# Mutating a nanobody against a Saccharospirillum HPt domain-containing protein

The target is an HPt domain-containing protein from Saccharospirillum.

Target sequence: MTADQPDQHLDDAALTDLRDLLEDDFSDLIETFLGDARERYTELVALNQHPEPDAQTVRGTAHSFKGSCLNVGVTRLAQLCRRLEEMANADQLDSVDSLLADIGTELTEVERLLRSQYL

Starting nanobody, numbered sequentially along the chain: QVQLVESGGGLVQAGGSLRLSCAASGSIENFLILGWYRQAPGKQRELVAAIVGAGFTKYADSVKGRFTISRDNAKNTVYLQMNSLKPGDTAVYYCNLEQYDGGERQEYWGQGTQVTVSS

The two are predicted to dock like this:
């Protein structure tokens, strides 16, 4: 069954605890996440522009992107990445344009929120 | 509800080694933070070591290079290998695991295990 999409962009309890735990290392964790997220999104967009996107590579990129989101409590973006991973695993990439747009929109909002509330 | 049981503490001469174990009653795979803390007499509880996410590690400055945190997901166990022990490492050591479900923090602590380092 398809998992429900979280109502919140960020898990604030997780992020607060990570900031308290990691102290000076926390900003490096977040900046690394944001850099990796932008790279993964750019890669997904490029992959989807091919007439026949490589489903295994899309699945792998979506899986890695999801894992990165979960490591920092970026929950809504993680669920969007999981949906893309599921579609790629089922070889259903002919209808992912709207999901990729949603991922891009969510990444933009996540970056804004992380920078304003935690950096 | 997860129960945590620490073991491996004891009395050891300075320069010696101990390995602490934290056995969980359930799966540890989805915990965001797996950590060891310690509290010496008259001091506040302090972080010793933590694993964050897939394997990002944090150590207190006082134990870097001497202590190693690790996990065995198959055994639902977190370890702290303590080498080159000093009298200042004398404390009760606590295992802590934290996870976040729907934005709700779930935190678990063991009962603690005493480590005493004699000069």
């Amino acid at each position: 069954m398809t998992a429900d999409q979280p109502d919140q962009h960020l898990d604030d309890a997780a992020l607060t605890d990570l900031r308290d735990l990691l102290e000076d290392d926390f900003s490096d964790l977040i900046e690394t996440f944001l850099g990796d997220a932008r790279e993964r999104y750019t890669e997904l967009v490029a992959l989807n522009q091919h007439p026949e996107p490589d489903a295994q590579t899309v699945r792998g990129t979506a899986h890695s992107f999801k894992g990165s989101c979960l490591n920092v409590g970026v929950t809504r973006l993680a669920q969007l990445c999981r949906r893309l991973e599921e579609m790629a695993n089922a070889d259903q990439l002919d209808s992912v344009d709207s999901l990729l747009a949603d991922i891009g929109t969510e990444l933009t909002e996540v970056e804004r929120l992380l920078r304003s509330q935690y950096l | 509800q997860v129960q945590l049981v620490e073991s491996g503490g004891g009395l050891v001469q300075a320069g010696g080694s101990l390995r602490l174990s934290c056995a969980a009653s359930g799966s540890i795979e989805n915990f965001l933070i797996l950590g060891w803390y310690r509290q010496a007499p008259g001091k506040q509880r302090e972080l010793v070591a933590a694993i964050v996410g897939a394997g990002f590690t944090k150590y207190a400055d006082s134990v870097k290079g001497r202590f190693t945190i690790s996990r065995d997901n198959a055994k639902n166990t977190v370890y702290l290998q303590m080498n080159s022990l000093k009298p200042g490492d004398t404390a009760v050591y606590y295992c802590n695991l934290e996870q976040y479900d729907g934005g709700e923090r779930q935190e678990y602590w063991g009962q603690g295990t005493q480590v005493t380092v004699s000069s």

All structures are predictions, and each mutation's effect on binding is computed rather than measured.

## Design 1: p.Glu98Asp + p.Tyr100Arg

Together, p.Glu98Asp + p.Tyr100Arg in CDR3 are expected to reduce affinity. In the parent, here the starting nanobody, Glu98 lies near the like-charged target Asp17, while Tyr100 rests against target Ala13, Ala14 and Asp17 and hydrogen-bonds to that aspartate. The shorter Asp98 makes no lasting contact. Arg100 still meets both alanines and forms salt bridges with target Asp11 and Asp17, but binder Arg105 loses its own bridge to Asp17. The new charge may merely displace an existing partner, at the cost of an aromatic ring. The parent stays.

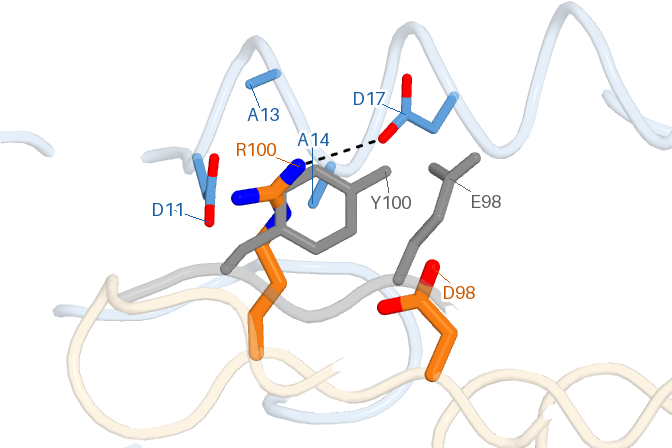
Close-up of p.Glu98Asp + p.Tyr100Arg with target Asp11, Ala13, Ala14 and Asp17, showing old side chains in gray, new ones in orange and target residues in blue. Here and below, any dashes link polar atoms that lie close in one sampled model; some don't hold up in repeat predictions, and the text doesn't count them.

## Design 2: p.Ala50Phe

The CDR2 mutation p.Ala50Phe is expected to reduce affinity sharply. Ala50 sets its methyl group against target Leu21, as do binder Ile33 and Leu47. With phenylalanine, the complex cannot be modelled reliably. A hydrophobic ring suits leucine chemically, so the likely problem is lack of room. Ala50 is retained.

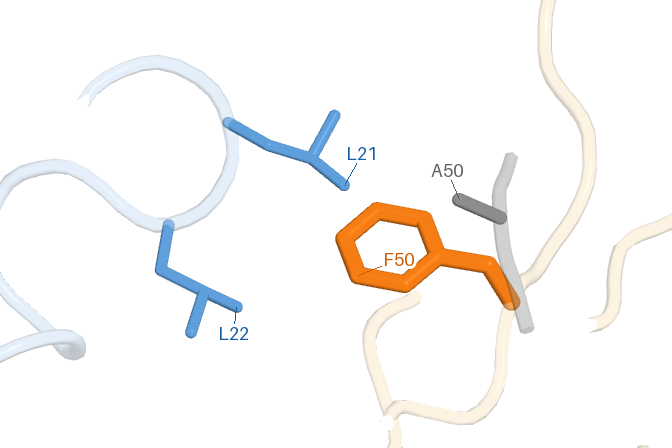
Close-up of p.Ala50Phe with target Leu21 and Leu22.

## Design 3: p.Tyr100Gly

A large reduction in affinity is expected from p.Tyr100Gly. It removes the side chain that covers target Ala13, Ala14 and Asp17, and no dependable binding arrangement emerges. Glycine probably leaves this helical surface uncovered and makes CDR3 more flexible. The mutation is dropped.

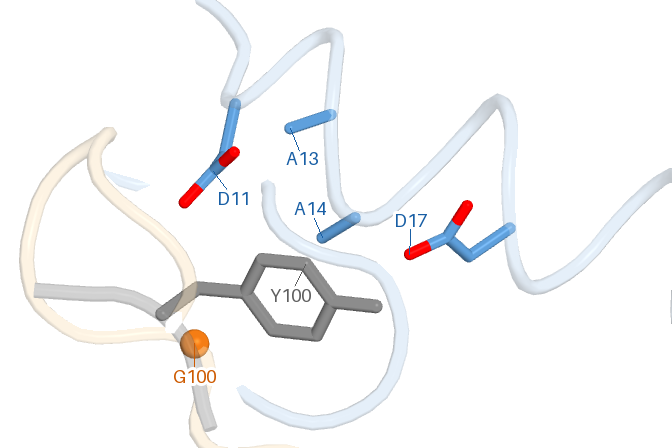
Close-up of p.Tyr100Gly, overlaid on the parent's pose, with target Asp11, Ala13, Ala14 and Asp17.

## Design 4: p.Tyr100Glu + p.Gly103Gln

The CDR3 pair p.Tyr100Glu + p.Gly103Gln is expected to reduce affinity greatly. The parent's Gly103 only grazes target Asp11 and Ala13, whereas Tyr100 is well engaged. The variant's placement is too uncertain to assign contacts. Putting a carboxylate in place of a ring beside target Asp17 is plausibly repulsive, though Gln103 may also contribute. Neither mutation is kept.

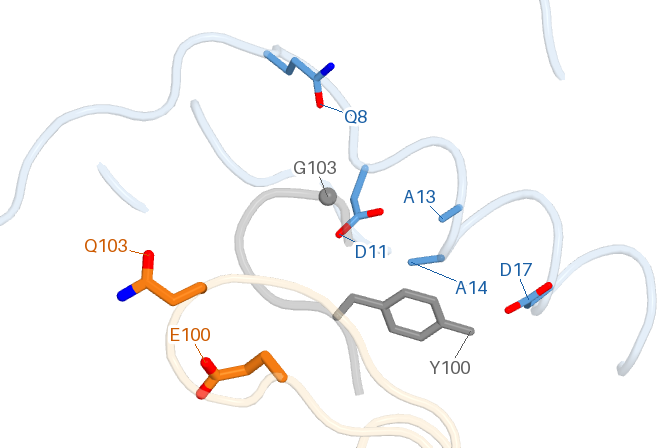
Close-up of p.Tyr100Glu + p.Gly103Gln, overlaid on the parent's pose, with target Gln8, Asp11, Ala13, Ala14 and Asp17.

## Design 5: p.Ala50Trp + p.Tyr100Met

With p.Ala50Trp + p.Tyr100Met, affinity is again expected to fall steeply. No credible complex is obtained. Tryptophan brings even more bulk than phenylalanine to the spot facing target Leu21, and methionine lacks the ring and hydroxyl that Tyr100 presents to target Asp17. Crowding at position 50 could suffice, so this says little about methionine. The parent is unchanged.

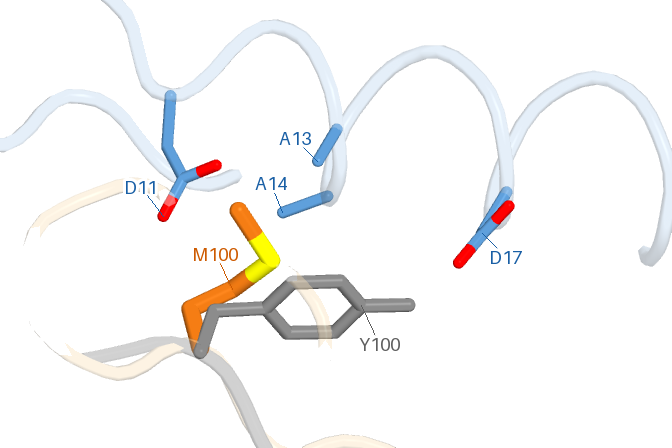
Close-up of p.Tyr100Met, overlaid on the parent's pose, with target Asp11, Ala13, Ala14 and Asp17.

## Design 6: p.Val52Ile + p.Lys58Arg

In CDR2, p.Val52Ile + p.Lys58Arg are expected to reduce affinity severely. Val52 contacts target Leu18. Lys58 lies along target Leu22, hydrogen-bonds to its backbone and pairs with target Asp25. Both replacements are conservative but larger, and the variant cannot be placed with confidence. This patch may demand a close fit, although the two effects cannot be separated. Both original residues remain.

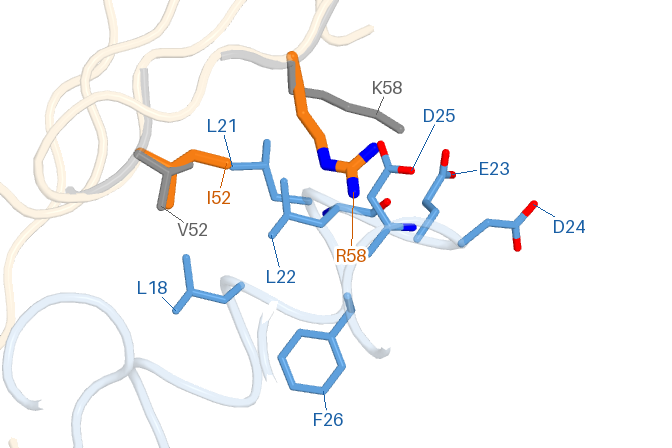
Close-up of p.Val52Ile + p.Lys58Arg, overlaid on the parent's pose, with target Leu18, Leu21 and Leu22 through Phe26.

## Design 7: p.Arg105Leu

On its own, p.Arg105Leu in CDR3 is expected to reduce affinity. Arg105 forms a salt bridge with target Asp17, while leucine finds no consistent partner. A long, positive side chain appears useful beside this acidic surface, and arginine stays.

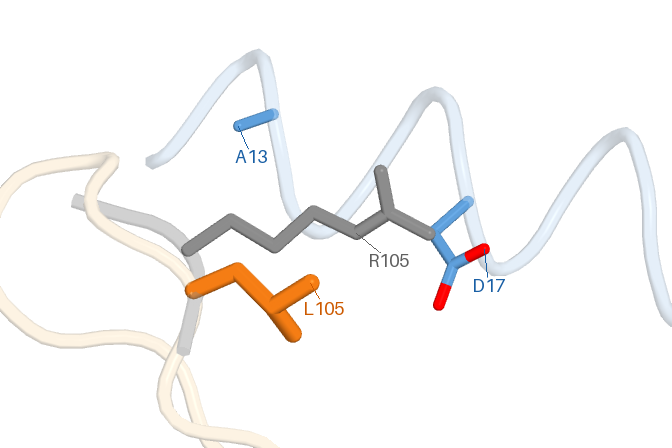
Close-up of p.Arg105Leu with target Ala13 and Asp17.

## Design 8: p.Glu98Lys + p.Tyr100Phe

The combination p.Glu98Lys + p.Tyr100Phe is expected to enhance affinity. At binder position 98, a like-charge encounter with target Asp17 becomes a salt bridge. Phe100 gives up tyrosine's hydrogen bond but still covers target Ala13, Ala14 and Asp17. Charge reversal is an attractive explanation, though neither mutation is tested alone. The hydroxyl, at least, seems dispensable in this setting. This design becomes the parent.

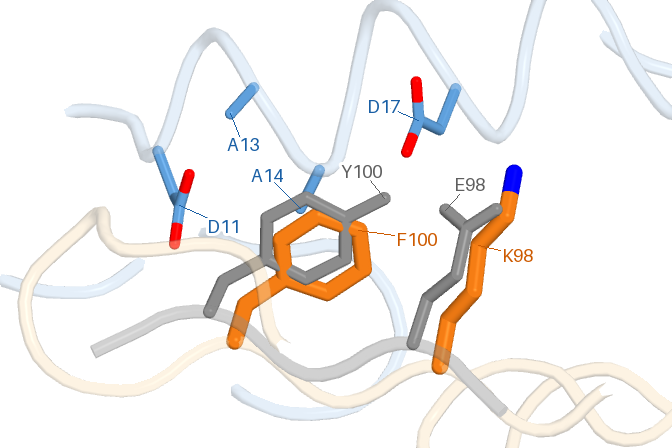
Close-up of p.Glu98Lys + p.Tyr100Phe with target Asp11, Ala13, Ala14 and Asp17.

## Design 9: p.Gly53Ser

A large enhancement of affinity is expected from p.Gly53Ser in CDR2. Glycine only brushes target Asn71, whereas serine sits against it and forms a hydrogen bond. Asn30 in the binder's CDR1 also gains a hydrogen bond to Asn71 and contacts target Gly67. Some contacts lapse: binder Leu32 with target Leu18, framework Leu47 with target Leu21, and binder Phe100 with target Ala13.

An asparagine amide can both donate and accept hydrogen bonds, and the small serine seems to help two loops gather around it. The mutation is carried into the new parent.

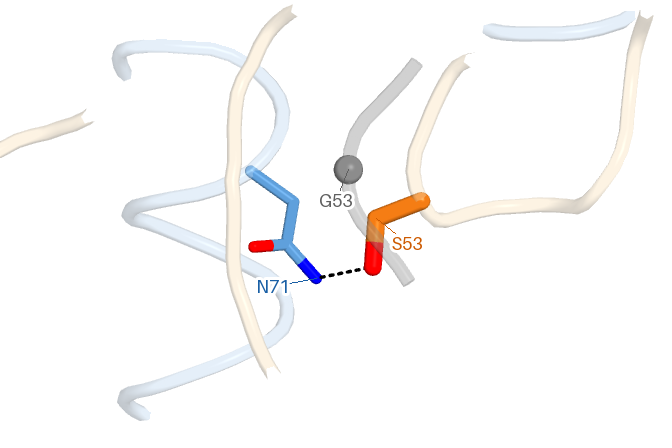
Close-up of p.Gly53Ser with target Asn71.

## Design 10: p.Ala50Ser + p.Ala54Trp

The CDR2 mutations p.Ala50Ser + p.Ala54Trp are expected to reduce affinity markedly. Ser50 still meets target Leu21. Ala54 has only a glancing contact with target Leu29, while Trp54 engages Leu18, Leu29 and Asn71. The nanobody shifts, recovering contacts from its Leu32 to target Leu18, Phe100 to target Ala13 and Arg105 to target Asp17, but binder Asn30 leaves target Gly67 and Asn71.

The added hydrophobic contact apparently fails to repay that disruption, and a polar serine beside Leu21 may also cost something. Both mutations are discarded.

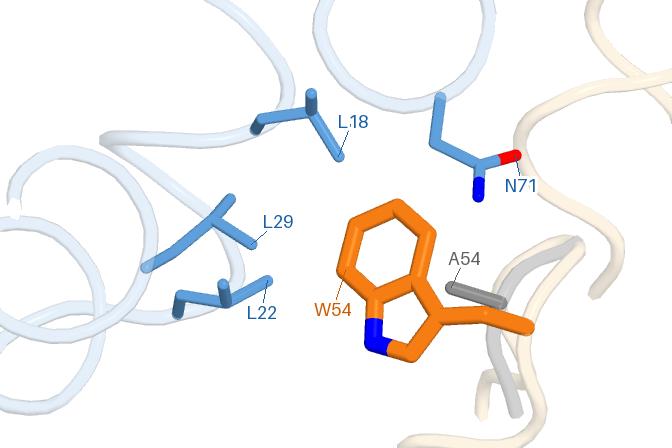
Close-up of p.Ala54Trp, with the parent overlaid on the new pose, showing target Leu18, Leu22, Leu29 and Asn71.

## Design 11: p.Gly103Leu

Affinity is expected to remain essentially unchanged with p.Gly103Leu. In this parent, Gly103 has no persistent target contact, and leucine just reaches target Asp4, a poor partner for a hydrocarbon side chain. Binder Arg105 regains a salt bridge with target Asp17, without evident net benefit. The parent is retained.

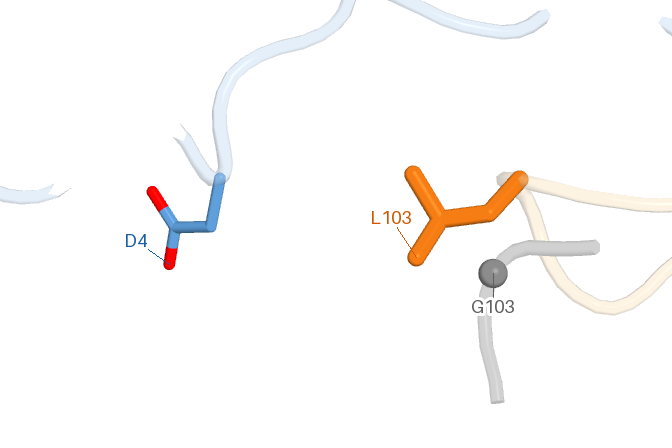
Close-up of p.Gly103Leu with target Asp4.

## Design 12: p.Asn30Asp + p.Arg105Leu

Pairing p.Asn30Asp + p.Arg105Leu is expected to reduce affinity. In the parent, Asn30 engages target Gly67 and Asn71, while Arg105 now bridges to target Asp11 and rests on Ala14. Neither replacement holds a contact. Binder Phe31 also loses its backbone hydrogen bond to Asn71, and binder Ser53 and Leu32 lose packing against target Asn71 and Val72, respectively. New contacts from binder Leu32 to target Leu18 and binder Ala54 to Asn71 do not appear to compensate.

Aspartate lacks asparagine's side-chain donor, which may unsettle the network, but p.Arg105Leu is already unfavorable alone in design 7. Neither is adopted.

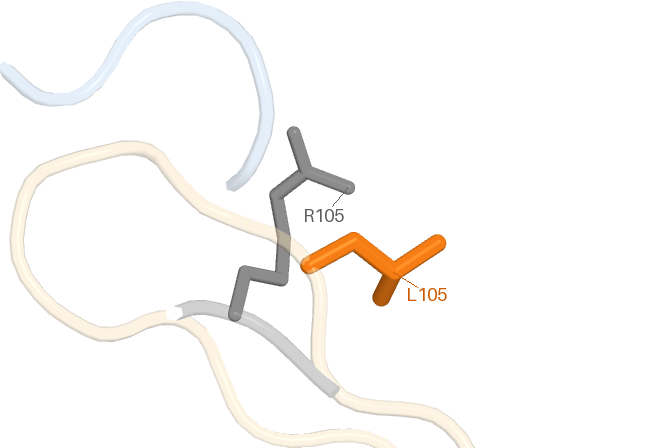
Close-up of p.Arg105Leu, with the parent overlaid on the new pose and no target residue near enough to draw.

## Design 13: p.Lys98Ala + p.Arg105Gly

For p.Lys98Ala + p.Arg105Gly, the expected reduction in affinity is large. The mutations remove the side chains that pair with target Asp17 and Asp11, respectively, and the model settles on no trustworthy complex. CDR3 probably needs positive charge against this acidic patch, though each residue's share is unresolved. The parent stands.

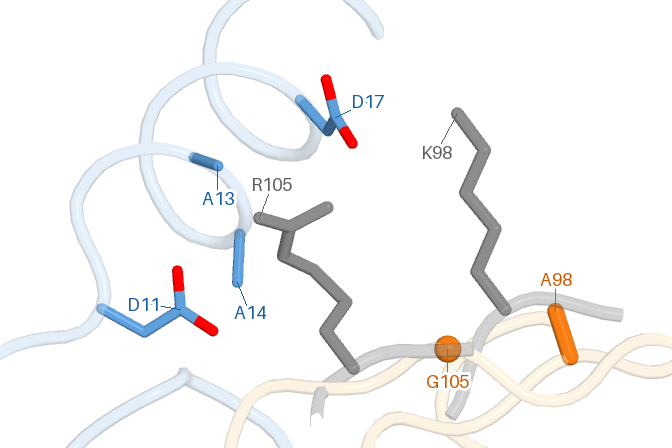
Close-up of p.Lys98Ala + p.Arg105Gly with target Asp11, Ala13, Ala14 and Asp17.

## Design 14: p.Leu32Phe + p.Arg105Tyr

Introducing p.Leu32Phe + p.Arg105Tyr is expected to reduce affinity substantially. In CDR1, Phe32 keeps leucine's contacts with target Ala14, Asn71 and Val72 and adds Leu18. Tyr105 exchanges the salt bridge to target Asp11 for packing along Ala13, Ala14 and Asp17, with a hydrogen bond to the last. Binder Leu47 returns to target Leu21, but binder Asn30 loses target Gly67 and Asn71.

As in design 10, a larger ring near Asn71 coincides with the departure of Asn30. That loss and the missing charge may outweigh the added packing. Both mutations are left behind.

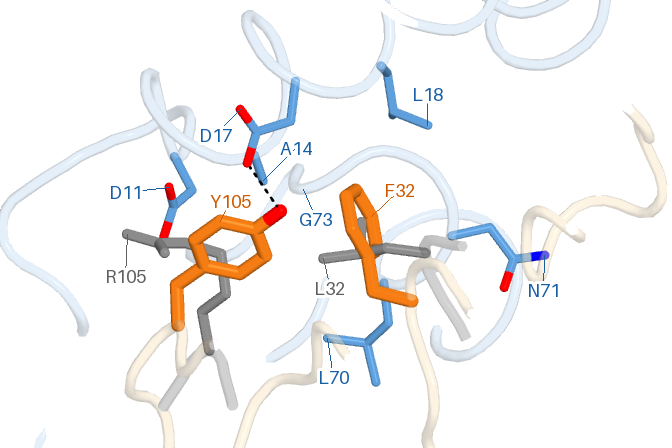
Close-up of p.Leu32Phe + p.Arg105Tyr with target Asp11, Ala14, Asp17, Leu18, Leu70, Asn71 and Gly73.

## Design 15: p.Leu34Ala + p.Gly103Leu

Combined, p.Leu34Ala + p.Gly103Leu are expected to enhance affinity. Position 34 in CDR1 has no sustained target contact as either leucine or alanine. Leu103, however, now lies against target Pro6, Gln79 and Arg82, a patch Gly103 does not engage. The proline ring and the methylene groups of the two long side chains can offer leucine a nonpolar surface.

Because p.Gly103Leu alone is neutral in design 11, the gain appears to require p.Leu34Ala. The smaller residue may let CDR3 settle differently, though the contacts do not reveal how. Both mutations pass into the parent.

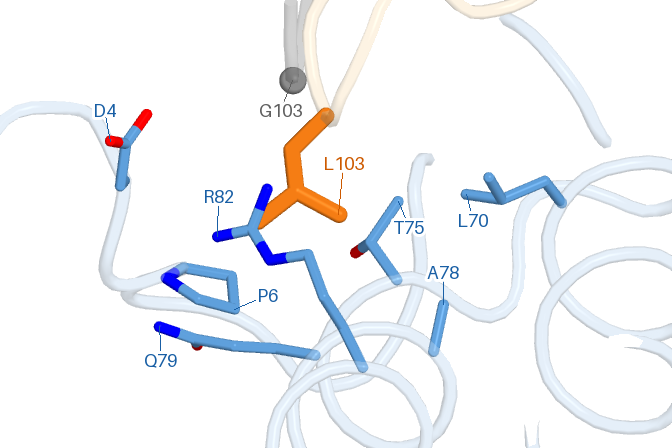
Close-up of p.Gly103Leu with target Asp4, Pro6, Leu70, Thr75, Ala78, Gln79 and Arg82.

## Design 16: p.Thr57Tyr

The CDR2 mutation p.Thr57Tyr is expected to reduce affinity. Threonine skims target Asp25, and tyrosine makes only marginal contact with Leu22 and Asp25. Neighboring binder Lys58 loses its packing against Leu22, and binder Asn30 disengages from target Asn71. These losses may account for the outcome, but the local contacts do not explain the effect on Asn30. Thr57 is kept.

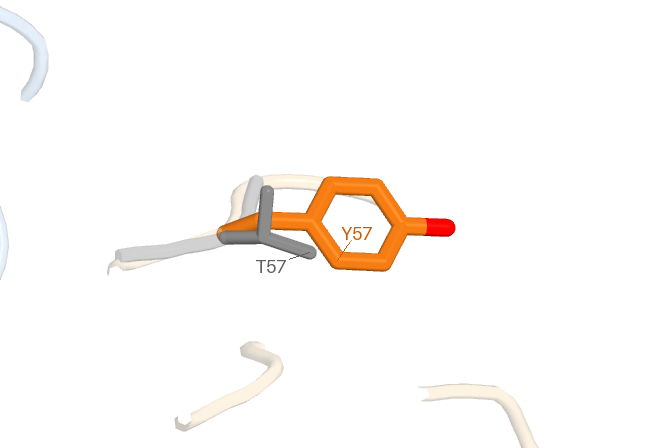
Close-up of p.Thr57Tyr, with no target residue near enough to draw.

## The resulting nanobody

Design 15 is the best overall, carrying p.Leu34Ala + p.Gly53Ser + p.Glu98Lys + p.Tyr100Phe + p.Gly103Leu. It is expected to bind far more tightly than the starting nanobody, and its interface is modelled with confidence.

Final sequence: QVQLVESGGGLVQAGGSLRLSCAASGSIENFLIAGWYRQAPGKQRELVAAIVSAGFTKYADSVKGRFTISRDNAKNTVYLQMNSLKPGDTAVYYCNLKQFDGLERQEYWGQGTQVTVSS

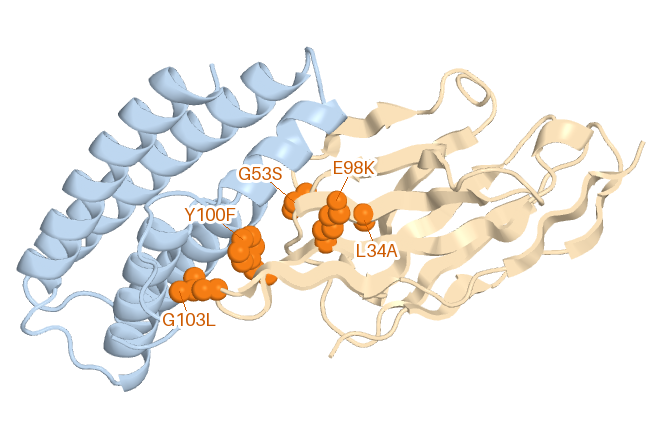
The whole final complex, with the target in pale blue, the nanobody in pale orange and side chains that differ from the start as orange spheres.

## What this target wants from a binder

Around target Asn71, the predictions favor small hydrogen-bonding partners: binder Ser53 and Asn30, joined by the Phe31 backbone, with Leu32 alongside. Designs that lose the Asn30 hydrogen bond fare worse, even when they gain packing elsewhere.

Target Leu18, Leu21 and Leu22 are best met by the closely fitted hydrophobic side chains of binder Ile33, Ala50, Val52 and Phe56, with Lys58 hydrogen-bonding to the Leu22 backbone. Position 50 should stay small.

The acidic patch calls for positive charge, with binder Lys98 facing target Asp17 and Arg105 facing target Asp11. The predictions also favor an aromatic ring at binder position 100, where phenylalanine finally contacts target Asp11, Ala14, Leu70, Gly73 and Thr75. Binder Leu103 extends the interface to target Pro6, Gln79 and Arg82 when accompanied by Ala34.

The predictions argue against acidic residues near target Asp17, stripping the ring from binder position 100 or the charge from 105, and adding bulk at 50 or 57. Less certainly, since these changes come only in pairs, they discourage larger side chains at binder positions 32, 52, 54 and 58.